Target, exosporium protein C (possibly a single domain of it): MKTIEVYTTNDKFVVRTEDFEPALLNKELNNGEITTVLIDYLIISRLDVKRVVVLDEIVDNSVKKVKVSLRNGQSVEIPVEADFDIKFLNAQLNSSSVTTVLIGSNIYQKFEVVQVVLIKEEPKEPEQPPVTEPEQPTDPVTPPTTEETPGTTEQL

Starting design, an 86-residue minibinder: GEEEEEEEEFRRFVAEFASFQEAMAARGSLSASERRALKRFIRGVRRLMLEILYRPASGEASALAREMNNLFFSIEFFYYYYRRSR

Structure prediction before any mutation:
Amino acid sequence: MKTIEVYTTNDKFVVRTEDFEPALLNKELNNGEITTVLIDYLIISRLDVKRVVVLDEIVDNSVKKVKVSLRNGQSVEIPVEADFDIKFLNAQLNSSSVTTVLIGSNIYQKFEVVQVVLIKEEPKEPEQPPVTEPEQPTDPVTPPTTEETPGTTEQL
Amino acid sequence: GEEEEEEEEFRRFVAEFASFQEAMAARGSLSASERRALKRFIRGVRRLMLEILYRPASGEASALAREMNNLFFSIEFFYYYYRRSR
């Protein structure tokens, strides 16, 4: 069971369904030979579907994700597969043969998309400083200035 | 010359996709090696589309671009359906 929001030009519809296939719907939305799409209880003109948004996704800091900024000023972080290709998405957004793009499980008309930023995984921070022994009082130790210059450099 | 070569590469992708579809139809699943091959295949399709479809083009190139987009959307659905149905 998934809850999705379908945005049209003037309306928003909430759909609860077990049969949501975003890649299939995106294929239909890009098919110039059809006039309408069926989304559960909705029949909507193909070109009137502006966004289809899945509400139940969990965004984890350990997964690859993108930040999508939309024409209405909203931004959303969307989890994407490891094979997500931002260069390919850019090509789709620039193509006259593309009406909607699939980003993760969400669908957007290309003109709704203002900005897409790939968010890199954060590297793990190093552990705390390694002092596991008590700091013993020792003679002050100046770091040796012995670089390898005198023993290995030949200036002739 | 160069558009003919691109059309031949497109036809190779059509044939390769049909092979994955036949395997799925015959067995209801893909083997581990076939799943790895499918991932490589999708990357190859995306790379070709970057090189061909999204450059400025004449009317004939626009027709090929539409055919390639239709193929890609079918491949994309197949890939996600396979993963979700497991």

The site includes two helical stretches of the target, one bearing A23, L24, K27 and N30 and the other K87, F88, N90, A91 and N94. Around them lie L102 on a strand and loops carrying E21, E81, D83, S95 and S97. The binder meets this surface with its second helix (including positions 46 to 54) and its third (including positions 69 to 81). All structures and binding effects described here are computed, not measured.

## Variant 1

The binder changes from L to F at position 50 and F to L at position 77. L50 rests against target K87 and F88, and F77 against target A23 and L24. The variant's affinity is estimated to be lower than that of the starting design, which remains the parent sequence. No reliable bound arrangement emerges, so contacts cannot show which mutation is responsible.

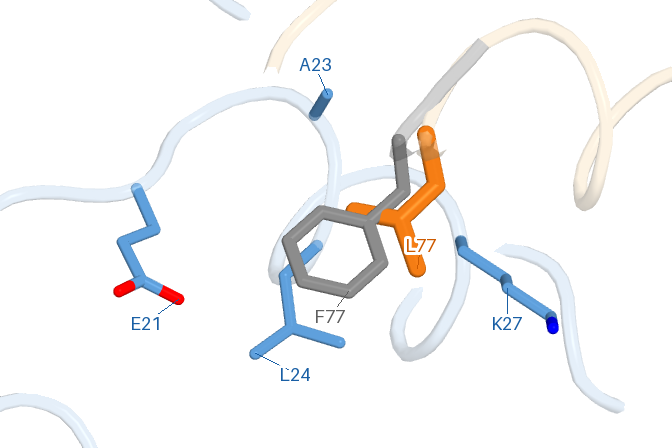
F to L at position 77 near target E21, A23, L24 and K27, with the old side chain gray, the new one orange and target residues blue. Throughout, dashed lines are the polar contacts of just the one model drawn; the description keeps to bonds found in a majority of the models.

## Variant 2

The mutations are L to Y at position 50, beside target K87 and F88, and Y to R at position 81, where the tyrosine only grazes target E21. Together they bring a large improvement in predicted binding, and the variant becomes the parent sequence. Y50 lies against target K87 and A91, while R81 forms a salt bridge with E21. Giving that carboxylate a positive partner plausibly helps, although the two mutations share the credit.

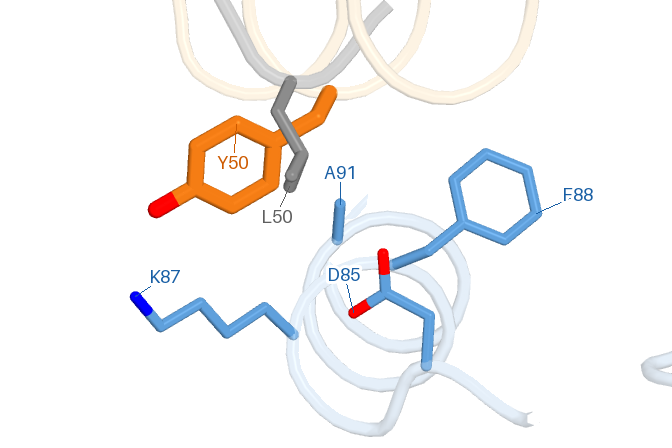
L to Y at position 50, with target D85, K87, F88 and A91.

## Variant 3

L to F at position 53 replaces a side chain touching target A91 and S95, and R to K at position 66 replaces one with no stable contact. Modelled binding rises, and both mutations are carried forward. Neither new residue holds a steady contact, but binder Y50 now reaches target F88, and Y54 reaches F88 and Q92. The benefit may therefore be indirect, through better seating of the second helix.

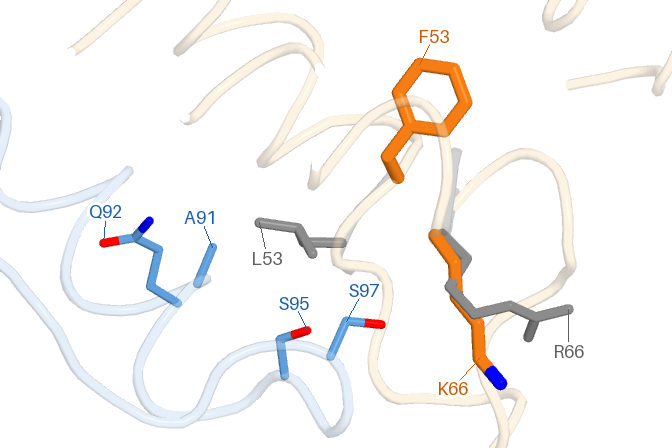
L to F at position 53 and R to K at position 66, with target A91, Q92, S95 and S97.

## Variant 4

This variant has N to P at position 69 and F to T at position 77. N69 hydrogen-bonds to the backbone of target S97, and F77 covers target A23 and L24. The model suggests that the pair greatly diminishes binding, so the parent sequence stands. The binder shifts, with T77 still touching both residues and bonding to the A23 backbone, but P69 losing hold of the target. Proline cannot donate a hydrogen bond and tends to distort helices, while threonine offers less nonpolar surface; either could be costly.

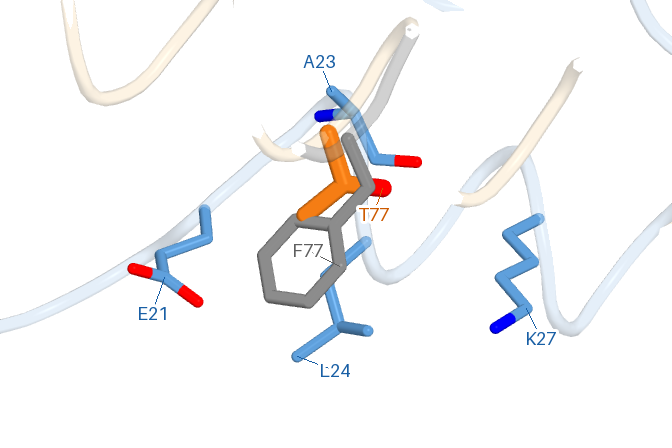
F to T at position 77, with target E21, A23, L24 and K27.

## Variant 5

The binder takes A to I at position 23, S to D at position 74 and Y to E at position 80. Its A23 has no steady contact, S74 brushes target K27, and Y80 sits on target A23 and L102. Estimated affinity is far below that of the parent sequence, which is kept. In a shifted pose, I23 makes no lasting contact and D74 forms a salt bridge with K27. E80 bonds to the target A23 backbone but leaves L102 and approaches E21. Lost packing and repulsion from E21 may contribute, though no mutation is isolated.

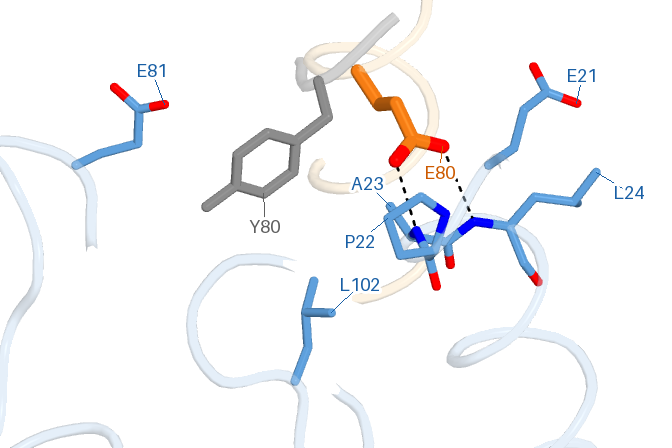
Y to E at position 80, with target E21, P22, A23, L24, E81 and L102.

## Variant 6

The mutations are Y to F at position 50, which contacts target K87 and F88, and N to Q at position 69, which bonds to the target S97 backbone. The predicted result is a steep decline in binding, and neither is retained. F50 touches target K87, F88 and A91, and Q69 still bonds to S97, but the binder moves and its Y54 loses target F88, Q92 and S95. Even conservative mutations can apparently unsettle how the helices sit.

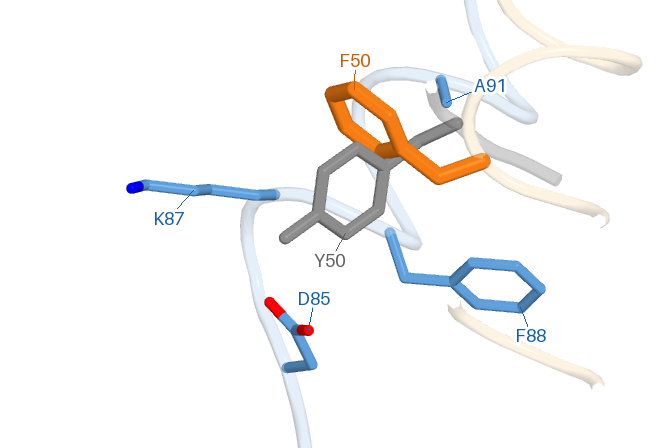
Y to F at position 50, with target D85, K87, F88 and A91.

## Variant 7

R to Y at position 43 alters a residue without a steady contact, and F to R at position 72 alters one stacked against target F88. Computed binding drops sharply, leaving the parent sequence in place. The model cannot place the binder with confidence. Putting a charge where two nonpolar rings meet is a plausible cause, but remains an inference.

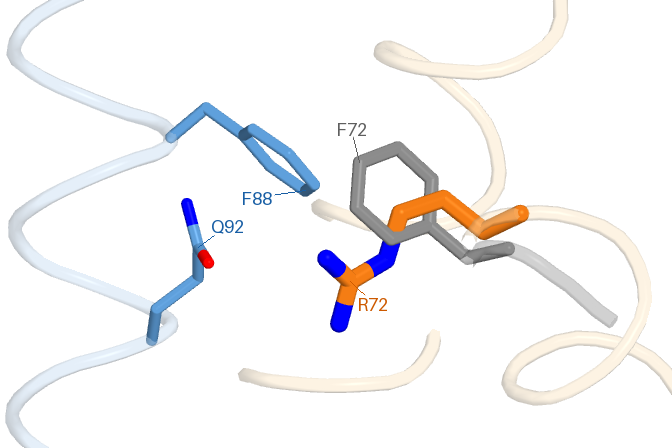
F to R at position 72, with target F88 and Q92.

## Variant 8

Three arginines change: R to N at position 43, R to M at position 46 and R to K at position 81. R43 has no regular partner, R46 pairs with target D83 and leans on F88, and R81 pairs with target E21. According to the model, binding is likely much weaker, and the variant is set aside. No dependable pose is found. Methionine cannot form the D83 salt bridge, and the overall loss of positive charge may suit this acidic part of the target poorly.

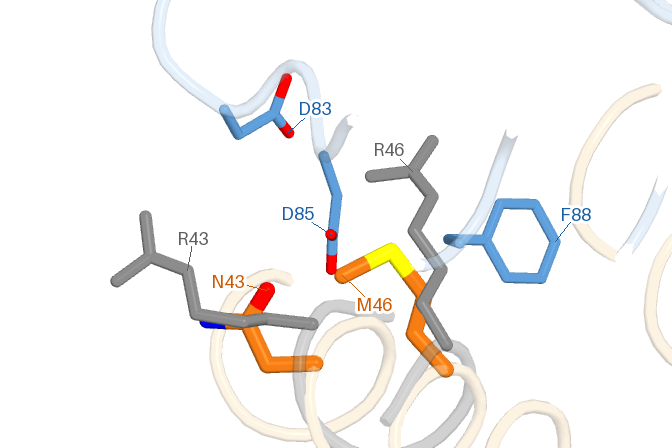
R to M at position 46 and R to N at position 43, laid onto the earlier design's pose, with target D83, D85 and F88.

## Variant 9

Y to F at position 54 accompanies Y to I at position 79. Y54 spans target F88, A91, Q92, S95 and V98, and Y79 hydrogen-bonds to target D83. Affinity is estimated to be much lower than that of the parent sequence, which stays. The binder repositions, F54 meets target N90, A91 and N94, and I79 has no stable contact. Both mutations remove a hydroxyl, and the loss of the bond from position 79, along with the R46 salt bridge to D83, may loosen this edge.

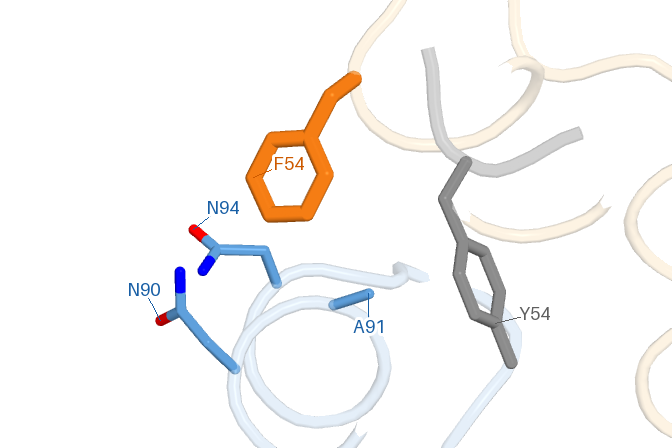
Y to F at position 54, with the old binder laid onto the new pose, beside target N90, A91 and N94.

## Variant 10

The mutations are Y to A at position 50, A to L at position 65 and S to D at position 74. Y50 contacts target K87 and F88, A65 has no steady partner, and S74 skims target K27. Predicted binding improves, making this the new parent sequence. A50 touches only K87, L65 has no stable contact, and D74 forms a salt bridge with K27. Binder F53 gains target A91 and N94, and Y54 gains K87, while R46 loses its bridge to D83. The new charge pair and a resettled second helix could both help. D74 also appears in variant 5, so it does not ensure a gain.

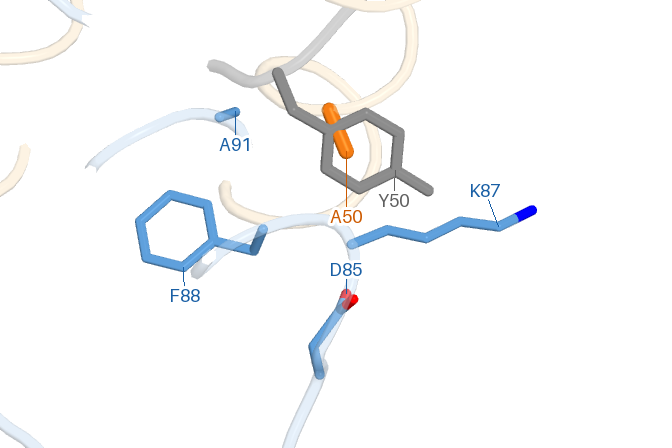
Y to A at position 50, with target D85, K87, F88 and A91.

## Variant 11

R to L at position 43 changes a residue just within reach of target D83, and F to T at position 53 changes one lying on target A91 and N94. Modelled binding drops, and the parent sequence is unchanged. L43 rests against D83, and T53 keeps only A91. Threonine probably covers too little of the target helix, and leucine offers the carboxylate no complementary charge.

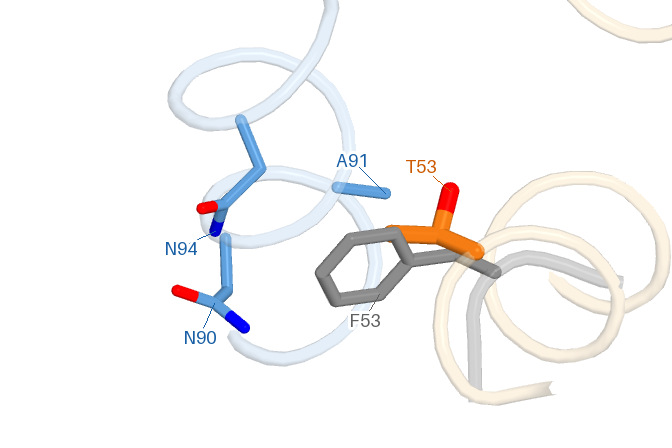
F to T at position 53, with target N90, A91 and N94.

## Variant 12

Here R to D at position 43, at the fringe of target D83, joins Y to E at position 80, which covers target A23 and L102. The calculation indicates that binding is likely much diminished, and both are discarded. D43 lies near the like-charged D83, while E80 trades L102 for target E21, P22 and the A23 backbone. Adding two negative charges beside acidic target residues is the likely difficulty.

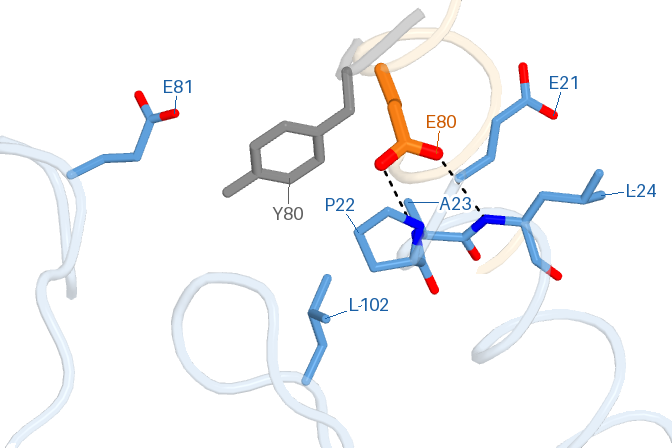
Y to E at position 80, shown among target E21, P22, A23, L24, E81 and L102.

## Variant 13

The binder takes K to R at position 39, F to L at position 53 and Y to E at position 54. K39 has marginal contact with target D83, F53 covers target A91 and N94, and Y54 leans on target K87 and bonds to N90. Estimated affinity is lower than that of the parent sequence, which is retained. R39 and R46 both form salt bridges with D83, L53 meets target A91, Q92 and S95, and E54 touches only A91. The added bridges apparently fail to offset the loss of two aromatic rings and of binder N69's bond to S95.

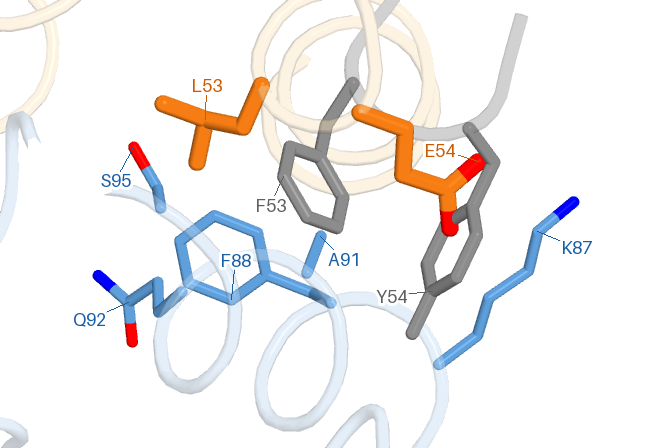
F to L at position 53 and Y to E at position 54, with the old binder laid onto the new pose, beside target K87, F88, A91, Q92 and S95.

## Variant 14

Y to E at position 80, over target A23 and L102, is combined with R to G at position 83, a loop residue paired with target E81. Predicted binding shows essentially no shift, and the parent sequence stays. E80 sits near target E21 but bonds to the backbone of A23 and L24. G83 makes no steady contact, and binder R84 takes over the E81 salt bridge. These replacement bonds may balance the losses, showing that glutamate at position 80 can be tolerated in some settings.

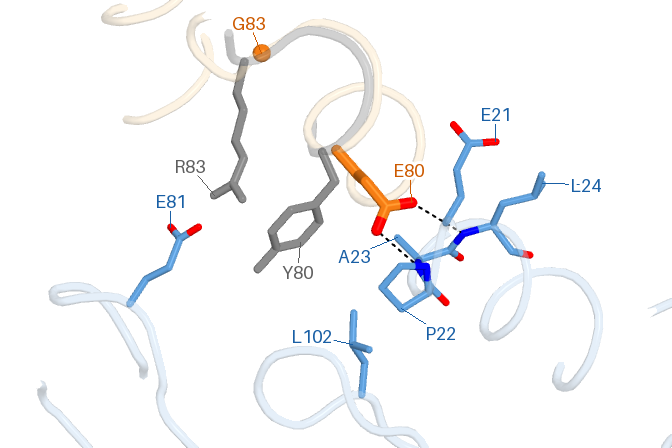
Y to E at position 80 and R to G at position 83, with target E21, P22, A23, L24, E81 and L102.

## Variant 15

The mutations are D to E at position 74, which pairs with target K27, and F to W at position 77, which rests on target L24. Computed binding falls, so neither is adopted. E74 keeps the salt bridge, and W77 touches L24 and K27 and bonds to target E21. On the second helix, however, A50 and Y54 lose target K87, and F53 loses N94. The bulkier pair may improve local contact at the expense of fit elsewhere.

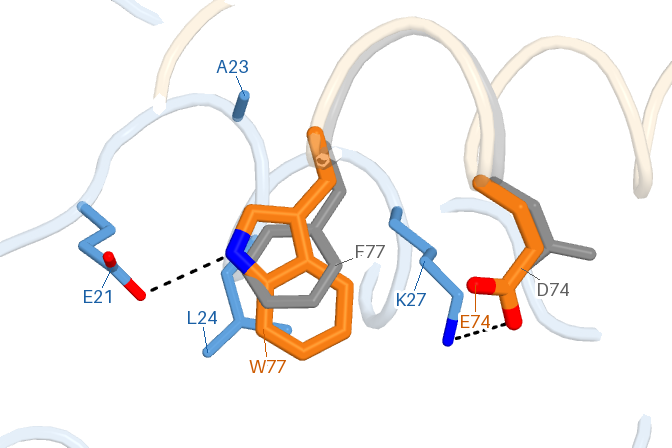
F to W at position 77 and D to E at position 74, with target E21, A23, L24 and K27.

## Variant 16

This variant carries A to Y at position 50, E to A at position 67 and Y to E at position 80. A50 touches target K87, E67 has no stable partner, and Y80 covers target A23 and L102. The model points to greatly weakened binding, and the parent sequence holds. Y50 keeps K87, A67 has no steady contact, and E80 again lies near target E21. Binder Y54 loses K87, and E76 loses L102. Since Y50 and E80 each fare better in other combinations, their effects probably depend on context.

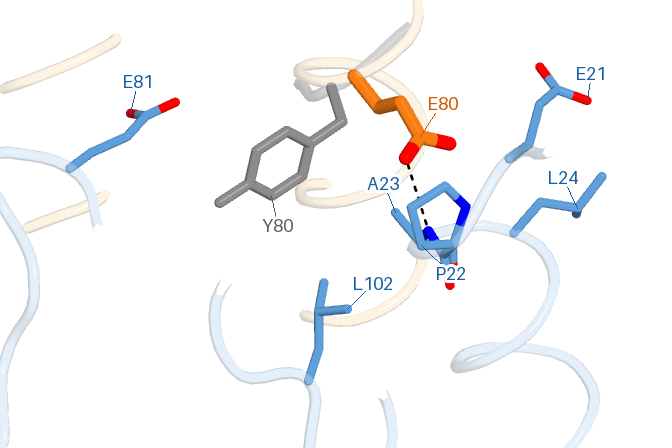
Y to E at position 80, beside target E21, P22, A23, L24, E81 and L102.

## Variant 17

N to T at position 69 replaces a residue hydrogen-bonded to target S95 and S97, and F to T at position 72 replaces the ring against target F88. Affinity is estimated to be far lower than that of the parent sequence, and the variant is dropped. T69 touches S97 without either bond, and T72 still meets F88. Threonine is probably too short to reproduce the bonds or the broad aromatic contact, and it is less favorable in a helix.

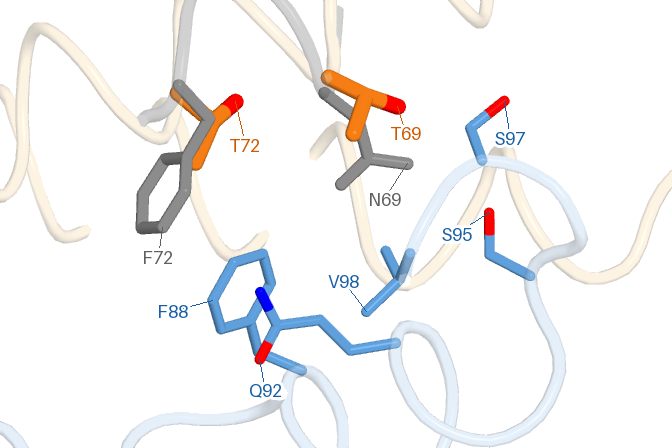
N to T at position 69 and F to T at position 72, with target F88, Q92, S95, S97 and V98.

## The resulting design

The best design overall is variant 10: GEEEEEEEEFRRFVAEFASFQEAMAARGSLSASERRALKRFIRGVRRLMAEIFYRPASGEASALLKEMNNLFFDIEFFYYRYRRSR

It differs from the start by L to A at position 50, L to F at position 53, A to L at position 65, R to K at position 66, S to D at position 74 and Y to R at position 81. Its predicted binding is far better than that of the starting design, and its interface is modelled with confidence.

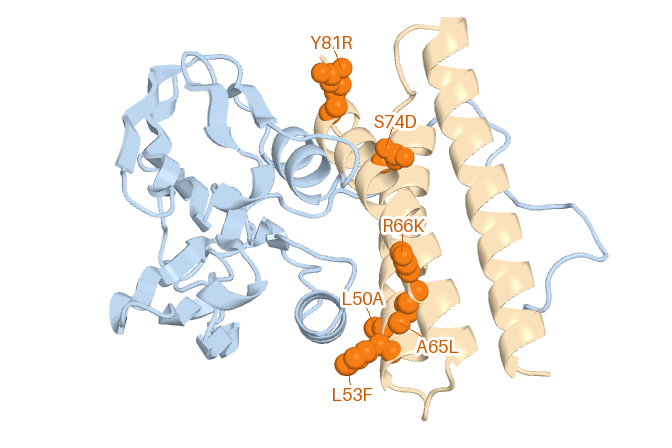
The whole final complex, with the target pale blue, the binder pale orange and side chains that differ from the start as orange spheres.

## What the predictions favor

Because the mutations come in groups, these preferences are inferences. The predictions favor a largely nonpolar center, with binder F72, M49 and the stem of R46 around target F88. They also favor aromatic side chains on both target helices: F53 and Y54 along K87 to N94, and F73, F77 and Y80 along A23 to N30, with Y80 reaching L102. Position 50 need not be large, as alanine serves in the best design.

At the edges, the predictions favor complementary charges, with binder D74 opposite target K27, R81 opposite target E21 and an arginine near target E81. Binder N69 hydrogen-bonds to the target's S95 and S97 loop, and Y79 bonds to target E81.

Every variant replacing N69, F72, F77 or Y54 has weaker predicted binding, so these are best preserved. The predictions also argue against proline in the third helix and against acid at position 43 beside target D83. Glutamate at position 80, near target E21, is at best neutral. Extra salt bridges or local contacts appear to be a poor trade when they cost aromatic packing or disturb the fit of the other helix.